Q: Which surface does this minibinder cover on its target, a gammaproteobacterial 8-oxo-dGTP diphosphatase?

Target: MIKVHECVSFLLVDDAQVLLEKRAKDKTCDPDIVAIPSGHIEVGESQKEALLREIQEELGVTPKSYHYLCSLYHPTTELQLLHYYVVSYWEGSISSFEAAEVFWCNLSEAHVDTLADKVALSEYHRLKGSPVLPSLMA

Starting binder: MRRRRSRRYRKELKIFIELLKIIEERIEEMDEEDEEERHKLKQLYRNAKEMIKMLREEIEEERRRQ

A: Its two helices lie across the target's strands, around Tyr68 to Leu81, and the helix bearing Leu115, Val119 and Glu123. The binder has 66 residues, so higher numbers always mean the target. Structures and outcomes here are all computed, not measured.

Q: Binder Leu44 rests on Ser71, Tyr73 and Leu81, Met51 on Leu115, Ala116 and Val119, and Glu50 has no steady partner. Is L44K/E50M/M51V an upgrade?

A: No, it's a large predicted downgrade. No reliable pose emerges, so contacts cannot explain why.

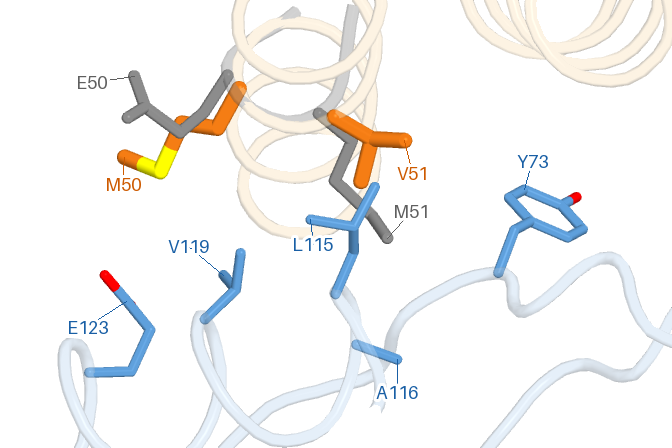
M51V and E50M, overlaid on the starting pose near target Leu115 and Val119, with old side chains gray, new ones orange and target residues blue. Each close-up shows one of several predicted models, with close polar atoms joined by dashes; the discussion ignores those that don't recur across predictions.

Q: Binder Gln43 grazes Tyr68 and Arg126, Ala48 lacks contacts, and Met54 meets Leu115 and Val119. Does Q43R/A48N/M54L gain affinity?

A: Yes, predicted affinity improves, making this the running best. Arg43 hydrogen-bonds to Leu69's backbone, touches Cys70 and forms a salt bridge with Glu123, plausibly outweighing repulsion from Arg126. Asn48 brushes Tyr73, and Leu54 keeps Leu115.

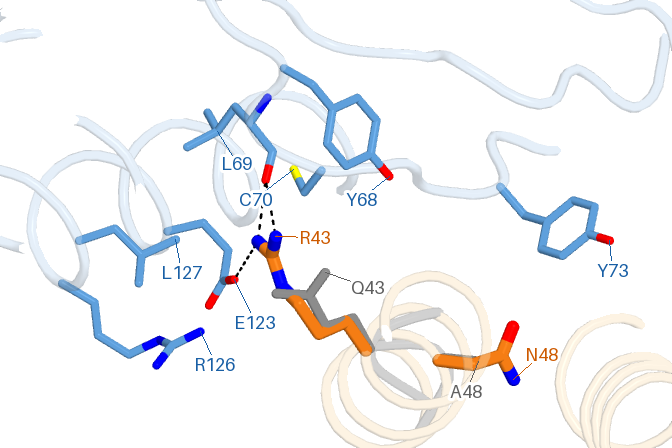
Q43R and A48N beside target Leu69, Tyr73 and Glu123.

Q: Binder Asn47 lies against Leu72 and Glu123, while Glu58 is free. Does N47G/E58Q tighten or loosen binding?

A: It loosens greatly in the prediction. Gly47 only skims Leu72 and Val119, and Gln58 skims Leu115 and Lys118. Glycine probably sacrifices both packing and helix stability.

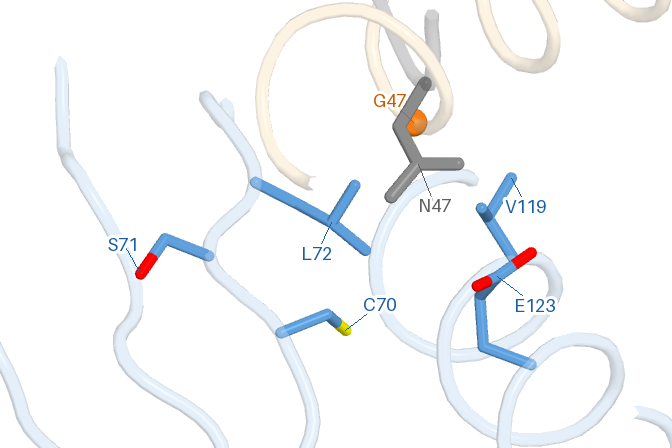
N47G near target Leu72 and Glu123.

Q: What happens with E18L/R43G/L44N/L54Y? Binder Glu18 grazes target Ile2, Arg43 pairs with Glu123, and the leucines touch Tyr73 and Leu115.

A: Predicted binding falls sharply. Leu18 and Tyr54 make packing contacts and Asn44 hydrogen-bonds to Tyr68 and Ser71, but Gly43 holds nothing. Losing arginine may outweigh those gains.

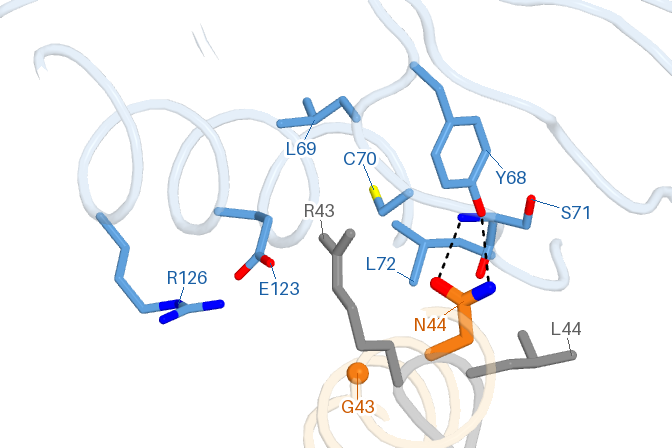
L44N and R43G near target Tyr68, Ser71 and Glu123.

Q: Binder Leu19 covers Tyr73 and Leu79, and Arg43 holds Leu69 and Glu123. Is L19M/R43K an upgrade?

A: No, a steep computed downgrade, with no dependable pose to interpret. Even conservative swaps can be costly together.

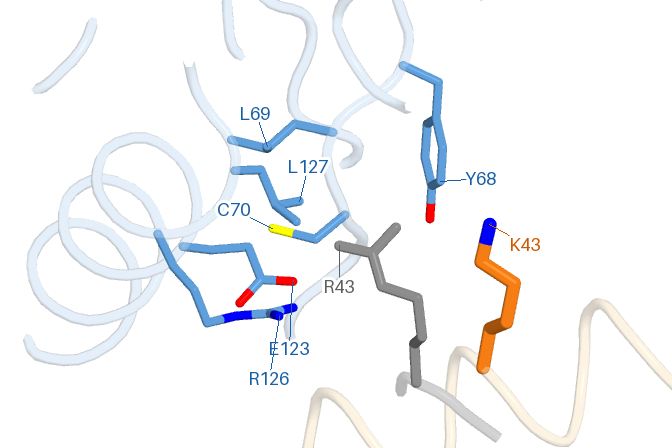
R43K near target Leu69 and Glu123.

Q: Binder Glu12 touches Pro75, Arg43 bridges to Glu123, and Arg46 sits near Arg126. Does E12S/R43K/R46M raise affinity?

A: No, predicted affinity drops heavily. Ser12 hardly reaches Pro75, and Lys43 and Met46 find no lasting partners. Positive charge alone seems insufficient at 43.

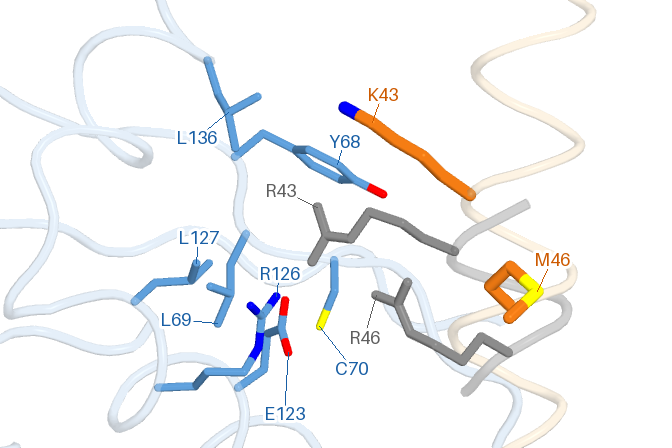
R43K and R46M beside target Glu123 and Arg126.

Q: E12K/K40H/R43Y changes the binder's contacts with Pro75, Tyr68 and Glu123, respectively. Tighter or looser?

A: Much looser, as modelled. Lys12 keeps Pro75, but His40 loses Tyr68. Tyr43 hydrogen-bonds to Leu69 and Glu123, yet lacks the charge for a salt bridge, which may matter.

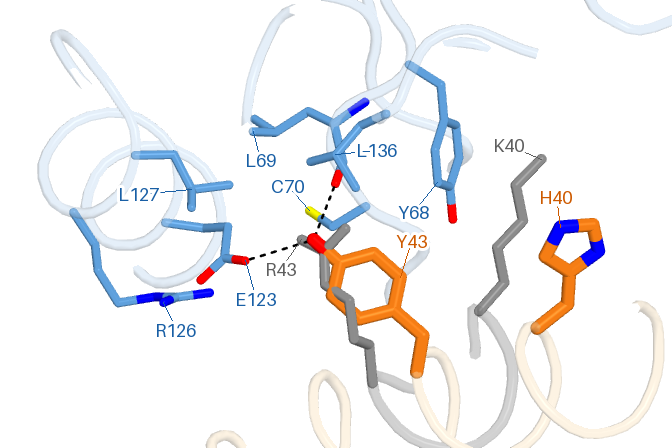
R43Y and K40H near target Tyr68, Leu69 and Glu123.

Q: Binder Leu19 sits on Tyr73 and Leu79, and Leu55 on Leu115. What does L19W/L55V do?

A: Expected binding decreases greatly. Trp19 adds target Val4, but Val55 nearly loses Leu115 and Arg43's salt bridge disappears. The bulky ring perhaps shifts the binder.

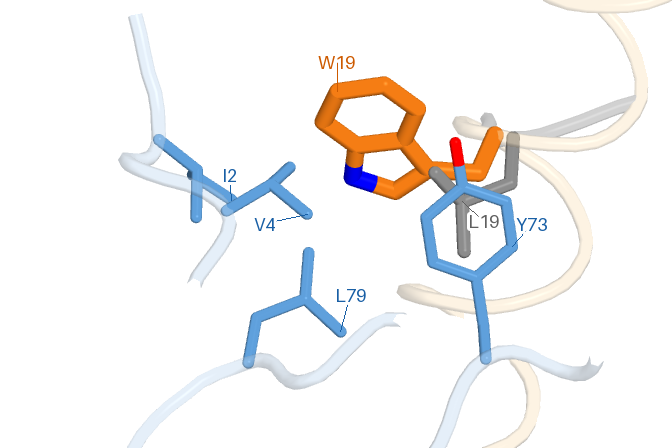
L19W among target Val4, Tyr73 and Leu79.

Q: Binder Ile22 grazes target Ile2, Leu44 meets Tyr73, and Arg43 and Asn47 share Glu123. Is I22L/R43Y/L44I/N47H an upgrade?

A: No, a major predicted downgrade. Leu22 is unengaged, Ile44 moves to Ser71, and Tyr43 retains Leu69. His47 hydrogen-bonds to Glu123, apparently a poor substitute for the salt bridge.

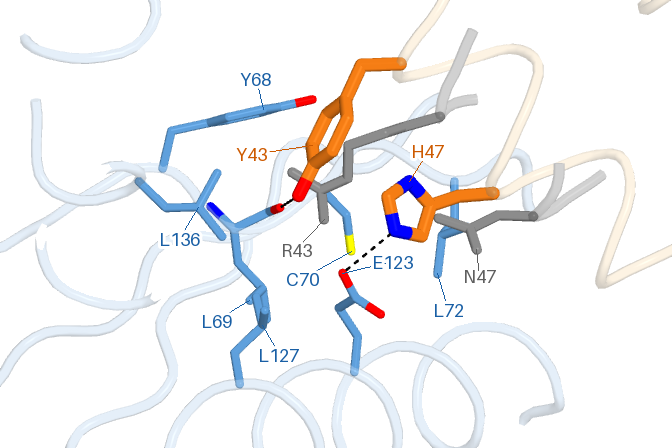
R43Y and N47H near target Cys70 and Glu123.

Q: Binder Arg43 holds Glu123, Leu44 touches Tyr73, and Met51 and Leu54 share Leu115. Does R43L/L44I/M51L/L54M gain affinity?

A: No, computed affinity is far lower. Ile44 meets Ser71, and Leu51 and Met54 cover Leu115 and Val119. Leu43 loses contact, probably because it cannot satisfy that polar site.

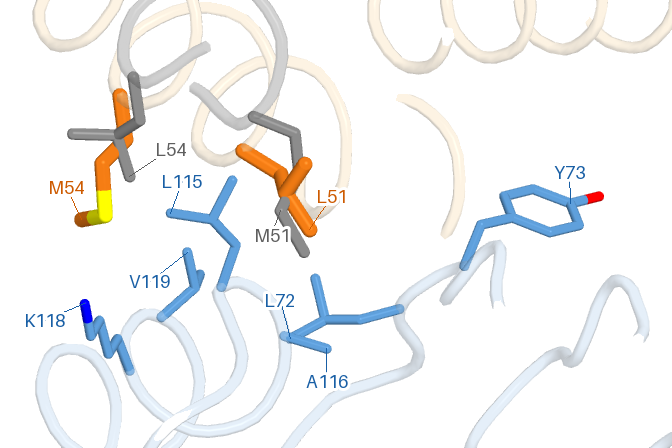
M51L and L54M beside target Leu115 and Val119.

Q: Binder Lys14 and Glu58 are free, Ile15 skims Pro75 and Leu79, and Met51 spans Leu72, Leu115, Ala116 and Val119. Does K14R/I15L/M51V/E58Q tighten or loosen binding?

A: It tightens predicted binding and becomes the running best. Leu15 settles against target Ile2 and Leu79, Val51 keeps Val119, Gln58 reaches Leu115, and Arg14 stays free. Binder Asn48 gains a hydrogen bond to Ser71's backbone, suggesting better seating, though no mutation is isolated.

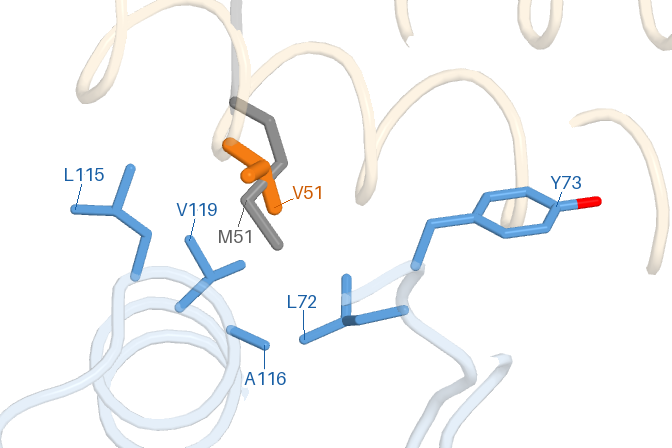
M51V near target Leu72, Leu115 and Val119.

Q: Neither binder Met30, in a loop, nor Lys40 now has a steady contact. What follows from M30T/K40Y?

A: Predicted binding increases, and both carry forward. Thr30 stays off the target, while Tyr40 lies against Tyr68, so aromatic packing is the likelier contributor.

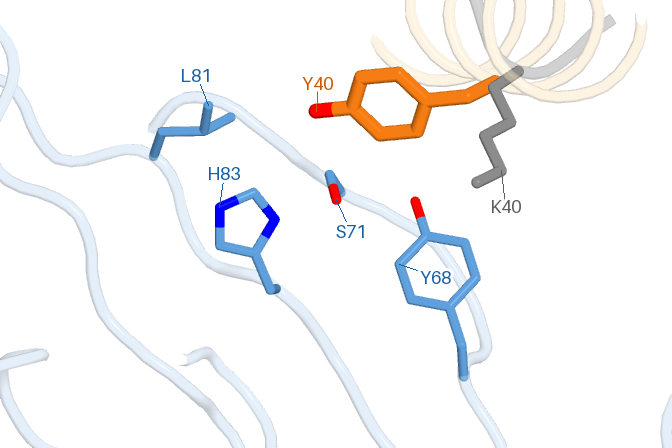
K40Y beside target Tyr68 and His83.

Q: Binder Leu19 touches Tyr73 and Leu79, Arg46 pairs with Glu123, Asn48 bonds to the backbone of Ser71 and Tyr73, and Leu55 meets Leu115. Is L19V/R46A/N48Q/L55Y an upgrade?

A: No, a predicted downgrade. Val19 and Tyr55 keep their partners, but Ala46 loses the salt bridge and Gln48 the Ser71 bond. Either loss could contribute.

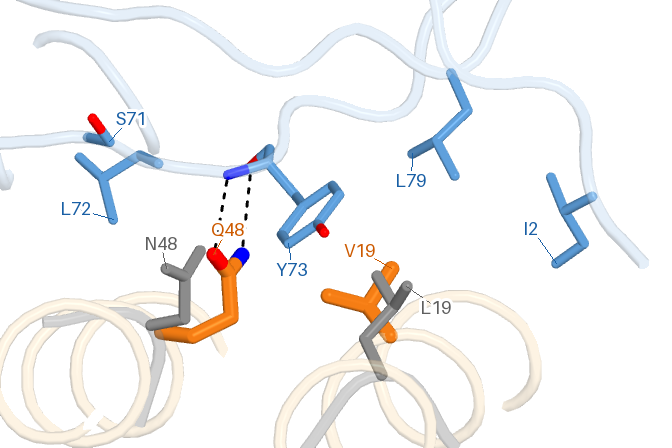
N48Q and L19V near target Ser71, Tyr73 and Leu79.

Q: Binder Tyr40, Arg43 and Leu55 engage Tyr68, Glu123 and Leu115, respectively. Does Y40E/R43M/L55I improve affinity?

A: No, modelled affinity declines. Glu40 and Met43 disengage and Ile55 only brushes Leu115, likely weakening both ends of this helix's grip.

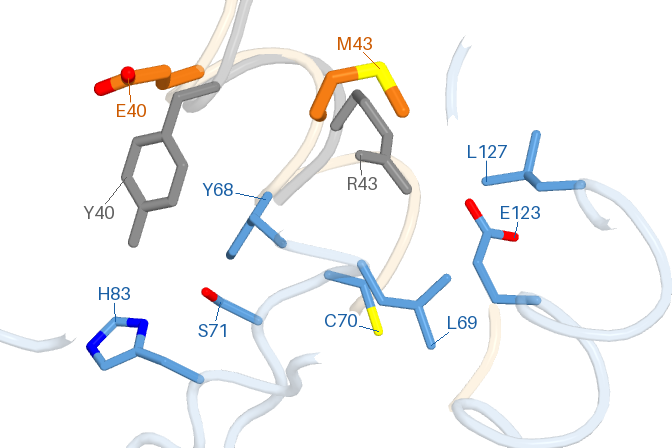
R43M and Y40E near target Tyr68 and Glu123.

Q: Binder Leu44 covers Ser71 and Tyr73, while Asn47 lightly touches several residues, including Leu72. Is L44K/N47G tighter or looser?

A: Far looser, by prediction. Lys44 hydrogen-bonds to Tyr73 and reaches Leu81, while Gly47 skims Leu72 and Val119. These contacts explain little, though glycine may destabilize the helix.

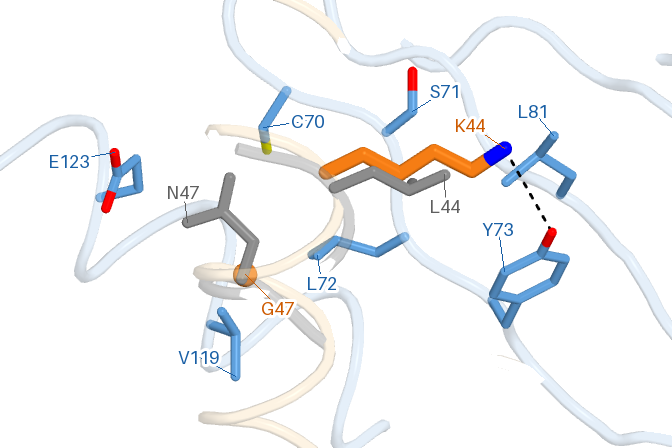
L44K and N47G near target Leu72, Tyr73 and Leu81.

Q: Binder Leu15 rests on Pro75 and Leu79, Asn48 bonds to Ser71 and Tyr73, and Leu54 touches Leu115. What happens with L15A/N48E/L54I?

A: Computed binding decreases. Ile54 keeps Leu115, but Ala15 seems too short to reach its patch. Glu48 loses the Ser71 bond, perhaps because a carboxylate cannot donate hydrogen bonds.

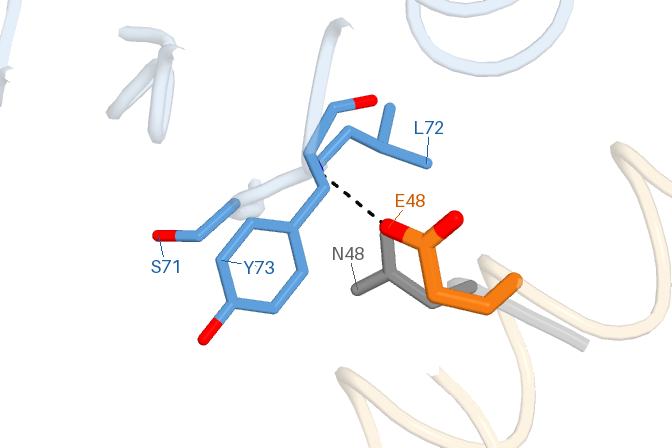
N48E beside target Ser71, Leu72 and Tyr73.

Q: Binder Phe16 meets Tyr73 and Pro75, Leu44 meets Ser71 and Tyr73, and Glu50 meets Val119. Is F16L/L44M/E50D an upgrade?

A: No, a predicted sideways move, so the running best stands. Leu16 loses Tyr73, Met44 adds Leu81 and Asp50 keeps Val119, possibly an even trade.

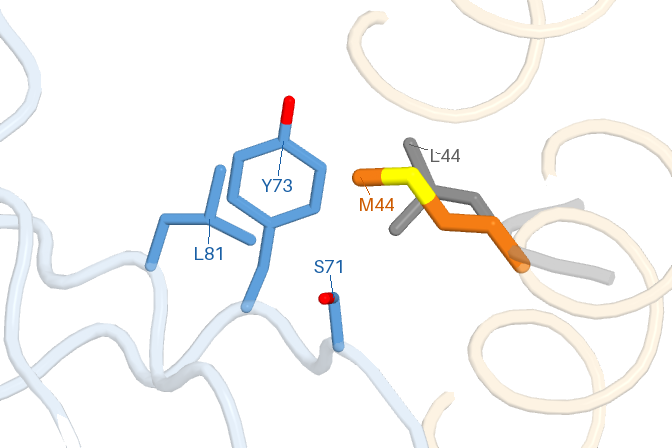
L44M among target Ser71, Tyr73 and Leu81.

Q: Binder Glu32 lies free in a loop, and Leu44 remains on Ser71 and Tyr73. Does E32P/L44K gain affinity?

A: No, predicted affinity is about unchanged, and neither is kept. Pro32 makes no contact. Lys44 hydrogen-bonds to Tyr73 and lies along it and Leu81, its long stem presumably replacing leucine. That points to glycine as the problem in L44K/N47G.

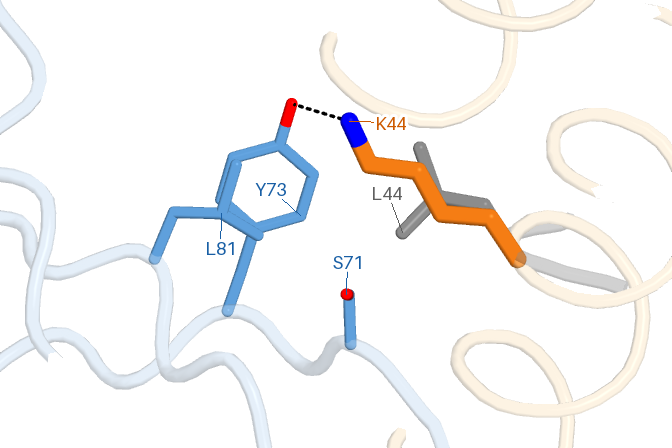
L44K beside target Tyr73 and Leu81.

Q: Y40F/R43K/L44M/L54S alters the binder's contacts with Tyr68, Glu123, Tyr73 and Leu115, respectively. Tightened or loosened?

A: Greatly loosened, as computed. Phe40, Lys43 and Met44 preserve the main contacts, salt bridge included, but Ser54 scarcely reaches Leu115. Lost hydrophobic cover may contribute, as may replacing arginine's broad, flat charged group.

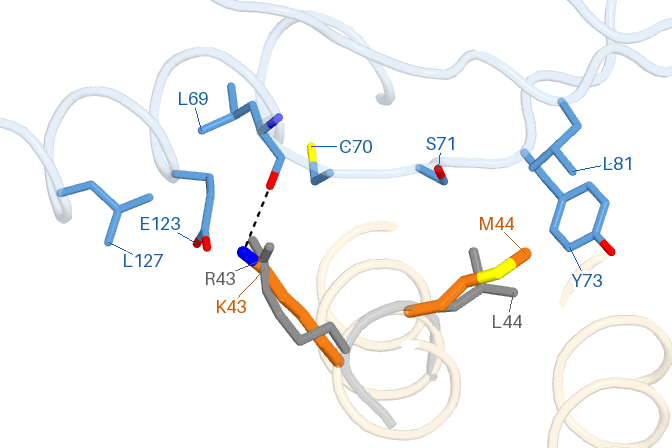
R43K and L44M near target Leu69, Tyr73 and Glu123.

Q: Which design is best overall?

A: The one combining Q43R/A48N/M54L, K14R/I15L/M51V/E58Q and M30T/K40Y. It has a confidently modelled interface and is predicted to bind far better than the start.

Final binder: MRRRRSRRYRKELRLFIELLKIIEERIEETDEEDEEERHYLKRLYRNNKEVIKLLREQIEEERRRQ

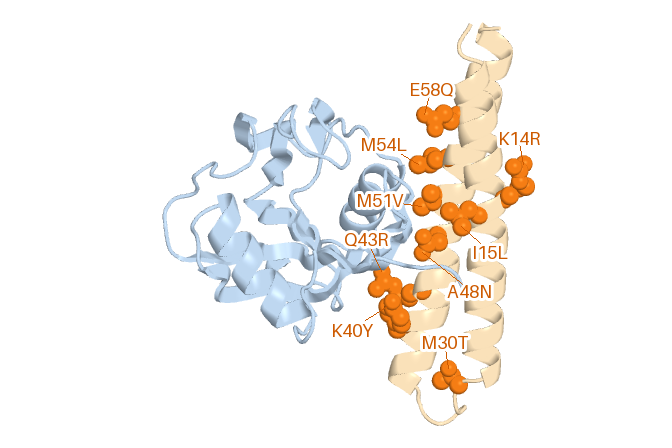
The final complex, with the target pale blue, the binder pale orange and changed side chains as orange spheres.

Q: What does this target want from a binder?

A: The predictions favor a polar center flanked by hydrophobic packing. At the center, binder Arg43 and Arg46 pair with Glu123, while Arg43 and Asn48 hydrogen-bond to the target's strand backbone. Around them, nonpolar side chains at binder positions 15, 16 and 19 cover Tyr73, Pro75 and Leu79, an aromatic ring at 40 meets Tyr68, and Val51, Leu54 and Leu55 cover the Leu115 and Val119 patch. Position 44 appears to accept leucine, methionine or lysine.

They disfavor replacing Arg43, putting glycine at 47, lengthening Asn48 and shrinking the leucines at 15, 54 or 55. These mutations all come in combinations, so each individual preference remains an inference.